What a glutaredoxin surface asks of a nanobody

The target is glutaredoxin 1 from Sphingomonadaceae, a member of a family of small redox enzymes; the sequence used may be one domain of the full protein. The binder is a nanobody, a single antibody domain that reaches its target mainly through three loops, CDR1, CDR2 and CDR3. Nobody has measured any of this binding: the structures and the outcomes alike are computed predictions.

Target sequence: MTDTPFRPRIWLLKSCPFCLKLRIALSEMAMEGRVEYIVFEKGDAAEADLRARLTQAGITPSYPAAEVAPGEYATESDDLIARYASEVGVDPETDLPLLRYYREGVFPKFLDMFQTLKDMGHDPA

The site lies mostly on helices. Its middle is greasy, with Phe18, Phe107, Pro108, Leu111 and Phe114. Around that sit acidic residues, Glu76, Asp78, Asp79, Asp112 and Asp119, with the basic Lys21 and Lys118 among them.

Starting binder sequence: QVQLVESGGGLVQAGGSLRLACIASGRISSDSILAWFRQAPGKEREFVAAIILVNGRIYYGESVKGRFTISRDNAKNTVYLQMNRLKPEDTAVYFCAAGRLNLGFTLEPEDFSFWGQGTQVTVSS

Modelled complex:
């Protein structure tokens, strides 16, 4: 009997700071070889495929997104981080210094600049 | 997975002040947006104020700007709405709401997934 673990699929929008947050966390948890990354840009066929999958599953499309079990989808970067941190037995708030470095610096700064541009009527994405 | 409980509502004289509190329990992440909305009888819910936890960015509705202040304690479990120079038109049920930040977020009620039960604020002359 062969028991091959399910390999999650992780969709990452290339320019998305939430997607980078998830990728940093999964890499720091040594999960790069245990997941399949699907990196895409807006307008790609992979985006359209993901949106169809999420919609069929009753989920409002949002990035990052994952197939966490066969046919089962989830979104929200912090929820996905918590799921996989629990699976590997770490506390993502205290045990992942690289994730903390990103979360405390570049991530909030990027969001502040992004939101400032949006508030001014630009579309920086 | 988030529960929100408002408190601090009541009857107050016009020109007075009132401080509302929203106690959040459950999983609150840095990506969370915590907000106050209000609803007067026969009217739609109106955006009052919001704070984005990751970077502390704050938004106010135009009708309350300069009179109301949203704030959060350092323990991240409580959000406050300080309401100064209250007017009879501020009379409403005030709701605490929680949502998750993404690149397309808005301050519309449908973008908030978790809601408290509301607390009544009545401003008399």
């Amino acid at each position: 009997m062969t028991d091959t673990p399910f390999r999650p699929r992780i969709w990452l929008l290339k320019s998305c700071p939430f997607c980078l947050k998830l990728r940093i966390a999964l890499s720091e948890m040594a999960m790069e070889g245990r997941v399949e990354y699907i990196v895409f840009e807006k307008g790609d066929a992979a985006e359209a495929d993901l949106r169809a999958r999420l919609t069929q599953a009753g989920i409002t499309p949002s990035y990052p997104a994952a197939e966490v079990a066969p046919g089962e989808y989830a979104t929200e970067s912090d929820d996905l981080i918590a799921r996989y941190a629990s699976e590997v037995g770490v506390d993502p708030e205290t045990d992942l210094p690289l994730l903390r470095y990103y979360r405390e610096g570049v991530f909030p700064k990027f969001l502040d600049m992004f939101q400032t541009l949006k508030d001014m009527g630009h579309d920086p994405a | 997975q988030v529960q929100l409980v408002e408190s601090g509502g009541g009857l107050v004289q016009a020109g007075g002040s009132l401080r509302l509190a929203c106690i959040a329990s459950g999983r609150i992440s840095s990506d969370s947006i915590l907000a106050w909305f209000r609803q007067a009888p026969g009217k739609e819910r109106e955006f009052v104020a919001a704070i984005i936890l990751v970077n502390g960015r704050i938004y106010y509705g135009e009708s309350v700007k300069g009179r109301f202040t949203i704030s959060r304690d350092n323990a991240k479990n409580t959000v406050y709405l300080q309401m100064n120079r209250l007017k009879p038109e501020d009379t409403a049920v005030y709701f605490c709401a929680a949502g998750r930040l993404n690149l397309g977020f808005t301050l519309e009620p449908e973008d908030f997934s978790f809601w408290g039960q509301g607390t009544q604020v009545t401003v008399s002359s």

Residues are counted straight along each chain, not by an antibody numbering scheme. In the starting model, CDR1 offers Ser29 and Asp31 to target Asp78 and Lys21. CDR2 sets Val54 on the greasy middle, while Arg57 and Tyr59 reach Asp112, Gln115 and Asp119. CDR3 brings Arg100 to the acidic Glu76 and Asp79, and lays Leu101 and Leu103 on the greasy residues. This design is the first template. Each round changes the current template, and only a predicted improvement replaces it.

Categorise R57N/R100H/L103D: affinity-enhancing, affinity-reducing or affinity-neutral? In the template, Arg57 forms salt bridges with target Asp112 and Asp119 and hydrogen bonds with Thr116 and the backbone of Asp112. Arg100 pairs with Asp79, and Leu103 packs among Cys16, Pro17, Phe18 and Phe114.

Result: Predicted affinity-reducing, by a large margin. The model finds no reliable placement for the variant, so its new contacts can't be read. A likely reason is lost chemistry: Asn57 has no charge to offer the two aspartates, and Asp103 puts a charge where a greasy side chain sat. The three substitutions can't be separated, and the template stays.

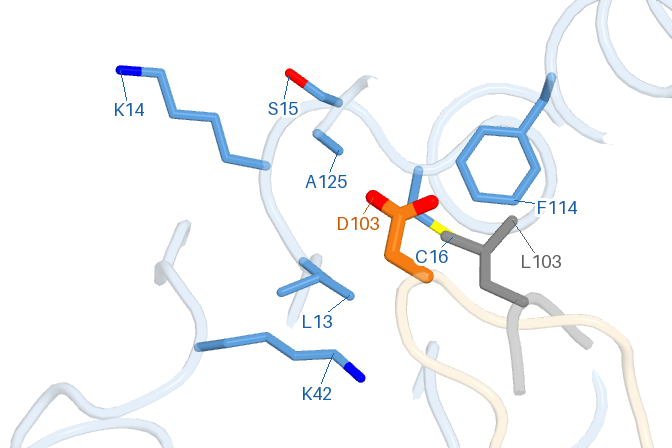
L103D, with the old side chain in gray, the new one in orange and nearby target residues, including Cys16, Lys42 and Phe114, in blue. The close-ups each come from a single predicted structure, whose polar contacts are dashed; a bond that most other predictions lack is treated as absent in the text.

Is the S30W/R57T/L103P variant worse at binding than the template? Ser30, in CDR1, makes only light contact with target Asp78 and Arg103. Arg57 and Leu103 hold the acidic and greasy contacts already described.

Result: Yes, much worse by prediction. Once more the modelled complex is too uncertain to show what the new residues touch. Thr57 is short and uncharged, so it probably can't replace arginine's pairing with Asp112 and Asp119. How much Trp30 or Pro103 adds to the loss is unknown. The template is unchanged.

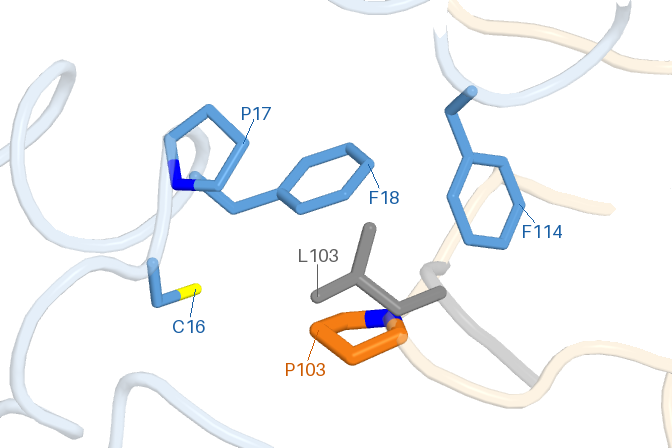
L103P beside target residues Cys16, Pro17, Phe18 and Phe114.

How does Y59F/L101V look for binding? Tyr59, in CDR2, hydrogen-bonds to target Gln115 and Asp119 and packs on Asp119. Leu101, in CDR3, packs on Phe18 and Leu111. Both substitutions are modest: one removes a hydroxyl, the other trims a greasy side chain.

Result: Poor; predicted binding deteriorates sharply. The pose is not dependable enough to give new contacts. Phe59 lacks the hydroxyl that tyrosine can use for hydrogen bonding, which may matter beside polar Gln115 and Asp119. The pair was tested together, though, so valine could share the blame. Neither change is kept.

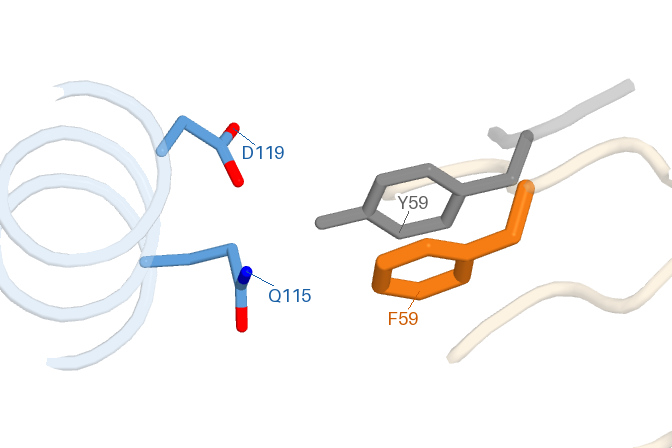
Y59F beside target residues Gln115 and Asp119.

Can the N55Y/Y59Q/F105L variant out-bind the template? Asn55, in CDR2, lightly touches target Pro108, Leu111 and Asp112. Tyr59 has its hydrogen bonds to Gln115 and Asp119, and Phe105, in CDR3, lightly meets Gln115 and Lys118.

Result: No, it is predicted to fall short. This time the pose can be read. Tyr55 packs on Pro108, Leu111 and Asp112, and Leu105 packs on Gln115, but Gln59 has no steady contact with the target. Elsewhere, Leu101 no longer packs on Leu111 and Leu103 loses its backbone hydrogen bond to Lys118, while Ser30 and Arg100 each gain a polar contact. The new packing seems not to make up for what is lost. The template remains.

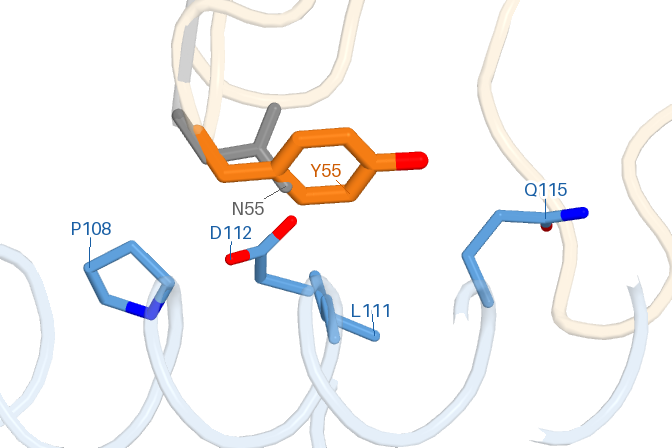
N55Y beside target residues Pro108, Leu111, Asp112 and Gln115.

Categorise N55D/R100G: affinity-enhancing, affinity-reducing or affinity-neutral? Asn55 sits lightly near Pro108, Leu111 and Asp112. Arg100 packs on target Glu76 and forms a salt bridge with Asp79.

Result: Affinity-reducing, and strongly so in the prediction. No trustworthy pose comes out. Charge offers a plausible reason for both halves: Asp55 brings a negative charge toward target Asp112, and Gly100 has no side chain to pair with Asp79. Which matters more can't be told. The next round begins from the same template.

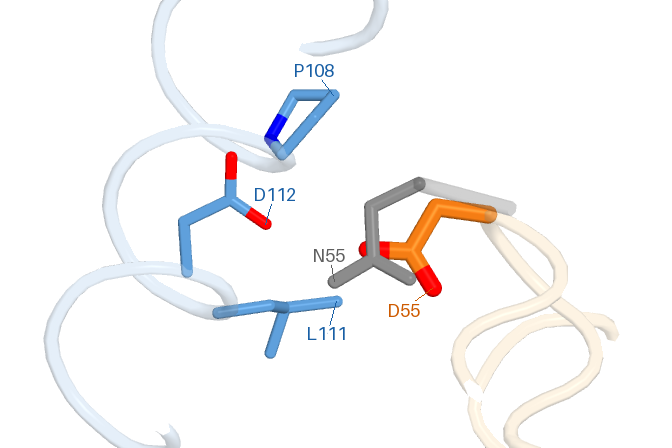
N55D beside target residues Pro108, Leu111 and Asp112.

Is the Y59A/N102S variant worse at binding than the template? Tyr59 makes the hydrogen bonds to Gln115 and Asp119. Asn102, in CDR3, lightly touches target Phe18 and Ser62.

Result: Yes, it is expected to be far worse. The variant has no settled position in the model. Alanine can neither hydrogen-bond through its side chain nor cover much surface, so the loss of tyrosine's contacts is a reasonable suspect, with Ser102 an untested partner. Both substitutions are dropped.

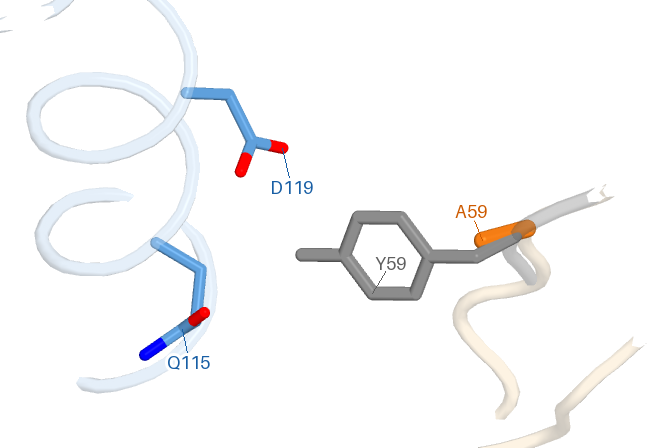
Y59A, laid onto the earlier design's pose, beside target residues Gln115 and Asp119.

How does R57K/L103R look for binding? Arg57 has its salt bridges to Asp112 and Asp119 along with several hydrogen bonds. Leu103 packs among Cys16, Pro17, Phe18 and Phe114. One substitution keeps a positive charge; the other introduces one.

Result: Poor, with a large predicted loss. The model can't place the complex confidently. Arg103 puts a charged side chain where leucine met mostly greasy residues, which may be costly. Lys57 keeps the charge but can form fewer hydrogen bonds than arginine; whether that matters here is hidden by its partner. The template holds.

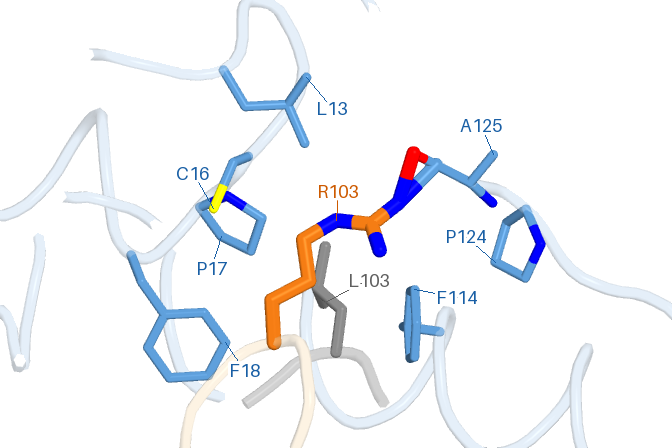
L103R beside target residues that include Cys16, Pro17, Phe18 and Phe114.

Can the G99A/L103D/F105W variant out-bind the template? Gly99 has no steady contact with the target. Leu103 is in its greasy surroundings, and Phe105 lightly meets Gln115 and Lys118.

Result: No, it falls well short in the prediction. The new contacts can't be trusted. The loss agrees with the earlier round that held L103D, and the likely reason is the same: a charged aspartate suits Phe18 and Phe114 poorly. Ala99 and Trp105 came along too, so their own effects stay unknown. Nothing is carried forward.

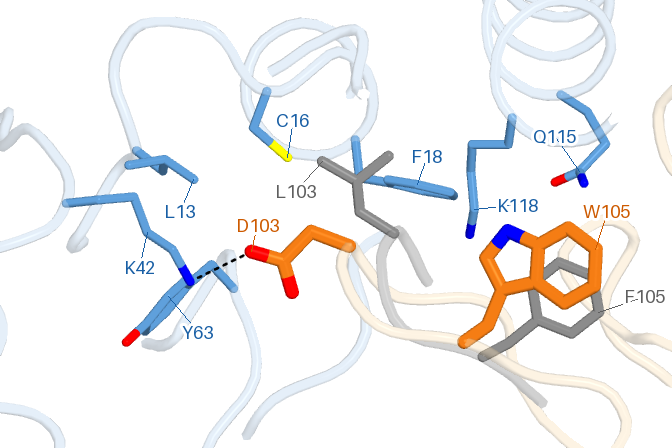
L103D and F105W beside target residues that include Cys16, Phe18, Gln115 and Lys118.

Categorise R57P/F105Y: affinity-enhancing, affinity-reducing or affinity-neutral? Arg57 binds Asp112, Thr116 and Asp119 through charge and hydrogen bonds and also packs on Gln115. Phe105 touches Gln115 and Lys118 only lightly.

Result: Affinity-reducing, with a large predicted drop. No dependable complex is modelled. Proline has neither the charge nor the hydrogen-bonding side chain that arginine brings to this acidic edge, which probably hurts. Tyr105 can't be judged from this pair. The template is kept.

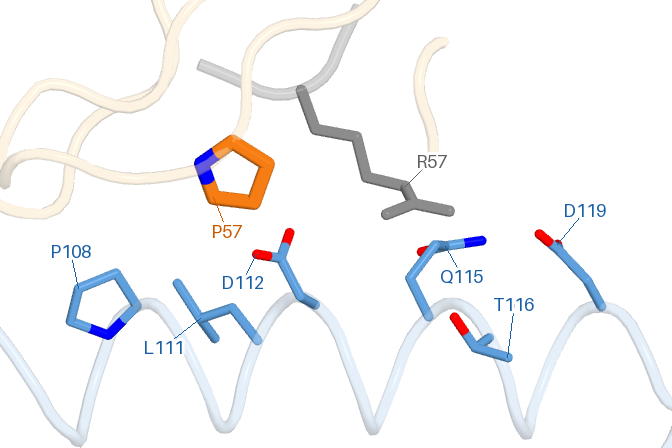
R57P beside target residues that include Asp112, Gln115, Thr116 and Asp119.

Is the D31G/R57F variant worse at binding than the template? Asp31, in CDR1, forms a salt bridge with target Lys21 and packs on Phe18 and Phe107, though it also sits near the like-charged Asp78. Arg57 holds Asp112 and Asp119.

Result: Yes, far worse as predicted. The pose is too doubtful to interpret. The pair removes a charged partner from both Lys21 and the two aspartates, and Phe57 offers only a greasy ring in exchange. That fits the loss without dividing it between the two positions. Both changes are set aside.

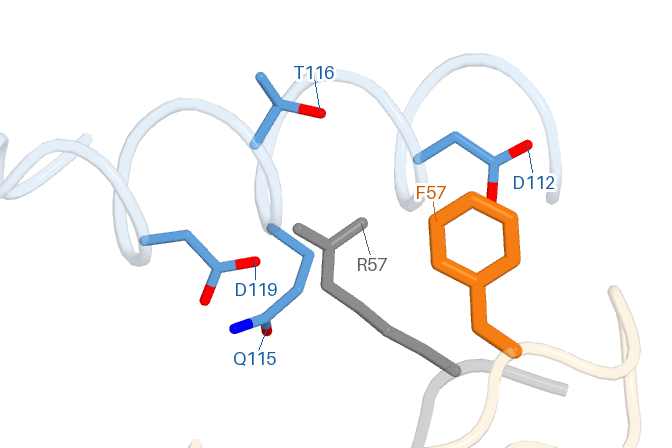
R57F beside target residues Asp112, Gln115, Thr116 and Asp119.

How does S29K/R57A look for binding? Ser29, in CDR1, hydrogen-bonds to target Asp78 and packs on it. Arg57 has its usual set of contacts around Asp112 and Asp119.

Result: Poor; binding is predicted to fall steeply. The model gives no firm placement. Lys29 would carry a charge opposite to that of Asp78, yet the variant still fails. Ala57 removes arginine's charge and most of its length, which could outweigh any help from the lysine. The template goes on as before.

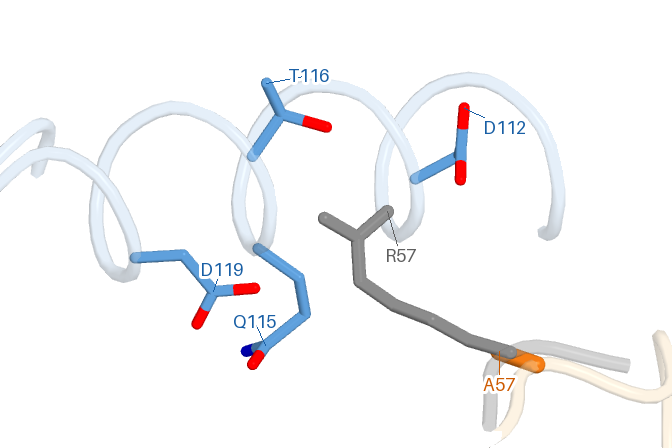
R57A, laid onto the earlier design's pose, beside target residues Asp112, Gln115, Thr116 and Asp119.

Can the R27L/R57T variant out-bind the template? Arg27, in CDR1, only brushes target Asp78 and Ala82. Arg57 is the anchor at Asp112 and Asp119.

Result: No, it falls far short in the model. There is no reliable pose to inspect. Two positive charges leave a binder that faces several acidic residues, a plausible reason for the loss. Thr57 has now appeared in two poor variants, each time with company. The template is still the starting one.

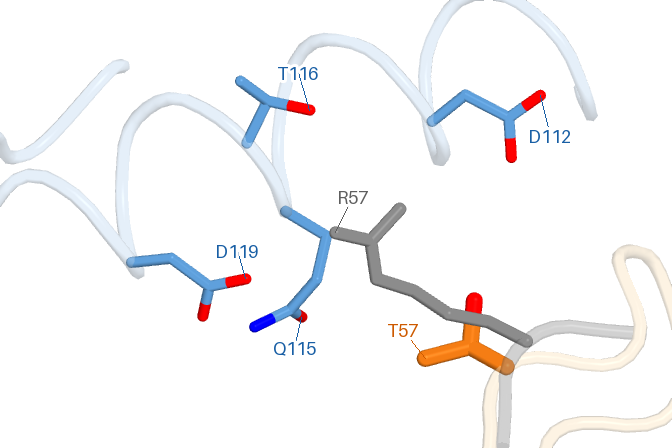
R57T beside target residues Asp112, Gln115, Thr116 and Asp119.

Categorise D31P/N102K/F105Y: affinity-enhancing, affinity-reducing or affinity-neutral? Asp31 forms the salt bridge with Lys21. Asn102 lightly touches Phe18 and Ser62, and Phe105 lightly touches Gln115 and Lys118.

Result: Predicted affinity-reducing. The pose is readable here. Pro31 keeps only faint contact with Lys21, Asp78 and Phe107, and Lys102 makes only light contact with Phe18. Tyr105 packs on Gln115. Ser29 loses its hydrogen bond to Asp78, and Tyr59 loses its own to Asp119. Proline can't form a salt bridge with Lys21, which probably contributes. The template survives.

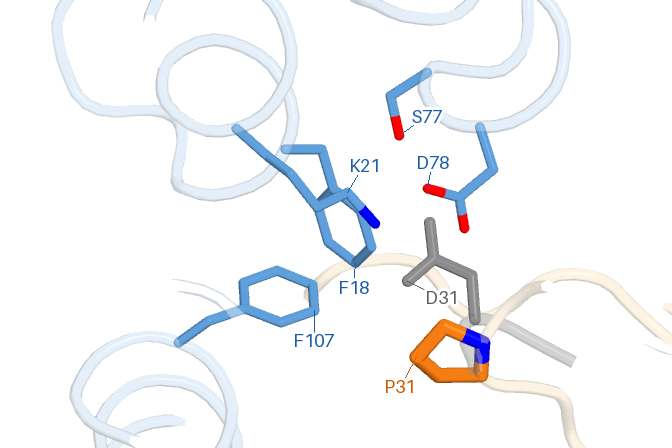
D31P beside target residues that include Phe18, Lys21, Asp78 and Phe107.

Is the S30R/N55T variant worse at binding than the template? Ser30 lightly touches Asp78 and Arg103. Asn55 lightly touches Pro108, Leu111 and Asp112.

Result: No, it is predicted to be better. Arg30 forms a salt bridge with target Glu93, although it also lies near the like-charged Arg103. Thr55 now packs on Pro108, Leu111 and Asp112. Tyr59 gains packing on Gln115, while Ser29 stops packing on Asp78. The new opposite-charge pair and the fuller packing are both plausible sources of the gain, which can't be divided between them. S30R/N55T becomes part of the template.

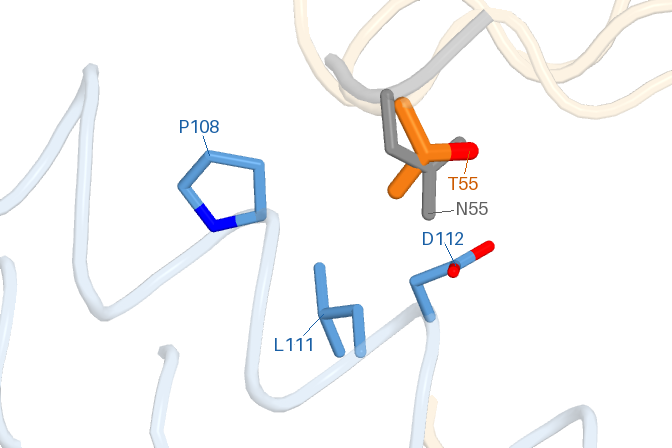
N55T beside target residues Pro108, Leu111 and Asp112.

How does I33V/I52D/N102T look for binding? In the new template, neither Ile33 in CDR1 nor Ile52 in CDR2 has a steady contact with the target, and Asn102 only lightly touches Phe18.

Result: Promising: predicted binding improves. The contacts don't explain why. Val33 and Asp52 still have no steady contact, and Thr102 still only brushes Phe18. Asp31 gains packing on Phe107, but Tyr59 loses its packing on Gln115 and its contacts with Asp119. All three substitutions join the template, with no way to say which one helps.

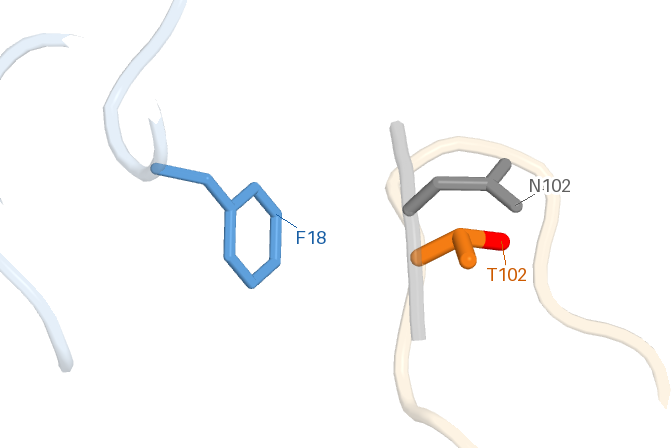
N102T beside target Phe18.

Can the S29D/L101F variant out-bind the template? Ser29 hydrogen-bonds to target Asp78. Leu101 makes light contact with Phe18 and Leu111.

Result: No, it is predicted to fall far short. The complex no longer has a confident placement. Asp29 would put a negative charge near the negative Asp78, a likely source of repulsion. The larger Phe101 may also fit poorly, but this pair can't show it. The template keeps Ser29 and Leu101.

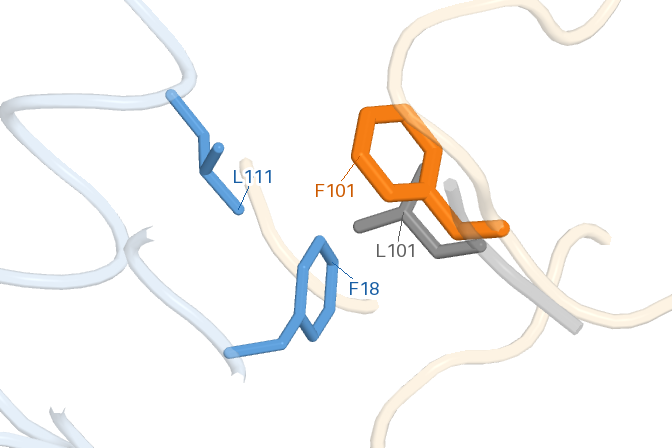
L101F beside target residues Phe18 and Leu111.

Categorise T55N/G104D: affinity-enhancing, affinity-reducing or affinity-neutral? Thr55 packs on Leu111 and Asp112. Gly104, in CDR3, lightly touches Lys118. The first substitution restores the residue found in the starting design.

Result: Affinity-reducing, according to the prediction. Asn55 hydrogen-bonds to the backbone of Pro108 and packs on Pro108, but no longer packs on Leu111 or Asp112. Asp104 has only faint contact with target Lys42. Lost packing at position 55 is a plausible reason, though Asp104 may contribute. Thr55 and Gly104 stay.

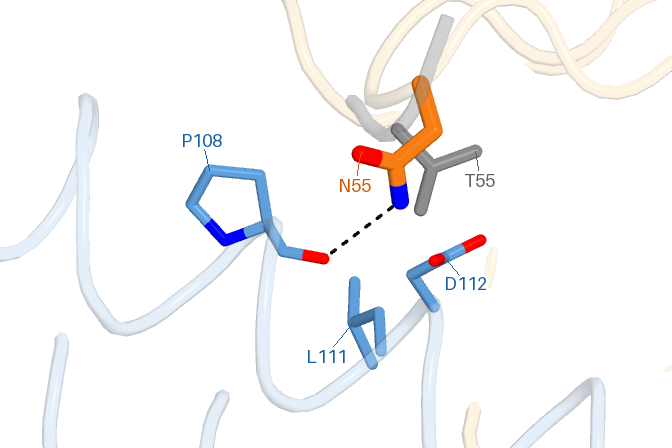
T55N beside target residues Pro108, Leu111 and Asp112.

Is the L101V/L107D variant worse at binding than the template? Leu101 lightly touches Phe18 and Leu111. Leu107, also in CDR3, has no steady contact with the target.

Result: No, the model ranks it better. Val101 packs on both Phe18 and Leu111, and Leu103 gains packing on Phe110 and Leu111 while losing its backbone hydrogen bond to Lys118. Asp31 packs on Asp78 instead of Phe18. Asp107 still has no steady contact. Fuller greasy packing may explain the gain, but the part played by L107D is unclear. Both substitutions are carried into the template.

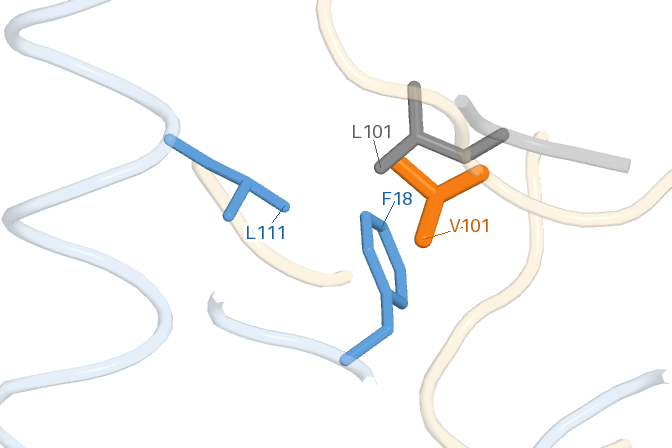
L101V beside target residues Phe18 and Leu111.

That template is the overall best, and it is predicted to bind far better than the starting design. It carries S30R/I33V/I52D/N55T/L101V/N102T/L107D.

Final binder sequence: QVQLVESGGGLVQAGGSLRLACIASGRISRDSVLAWFRQAPGKEREFVAAIDLVTGRIYYGESVKGRFTISRDNAKNTVYLQMNRLKPEDTAVYFCAAGRVTLGFTDEPEDFSFWGQGTQVTVSS

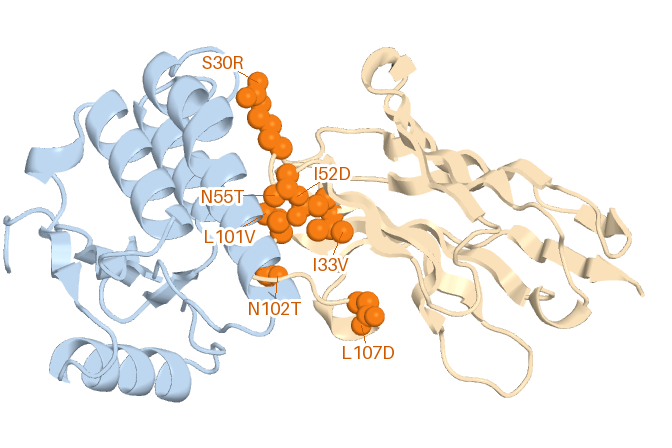
The whole final complex, with the target in pale blue, the binder in pale orange and the side chains that differ from the start as orange spheres.

What does this target want from a binder? The predictions favor a greasy center with charges matched around it. At the center, Val54, Val101 and Leu103 cover Phe18, Phe107, Pro108, Leu111 and Phe114. Position 103 seems to need a greasy side chain: aspartate, arginine and proline all came with large losses, though never alone. At position 101, valine appears in both a poor variant and an improved one, so its partners or the surrounding design matter.

Around the center, Arg57 is the clearest anchor, meeting target Asp112 and Asp119. Every replacement tried, even lysine, came with a large predicted loss, always alongside another change. Arg100 pairs with Glu76 and Asp79, and its two replacements, histidine and glycine, also sat in poor variants. Arg30 adds contacts with Glu93 and Glu104, and Asp31 answers Lys21 and Arg103. Ser29 suits Asp78 as a small polar residue; neither lysine nor aspartate helped in the pairs tested.

At position 55, threonine is favored over asparagine, while aspartate beside target Asp112 is best avoided. Tyr59 is less certain: its replacements all sat in poor variants, yet the design later improved while losing several of that tyrosine's contacts. For a new binder, the predictions favor keeping Arg57 and the greasy Leu103, placing positive charge toward the acidic rim, and keeping negative charge away from Asp78 and Asp112 unless, like Asp31, it has a basic partner close by.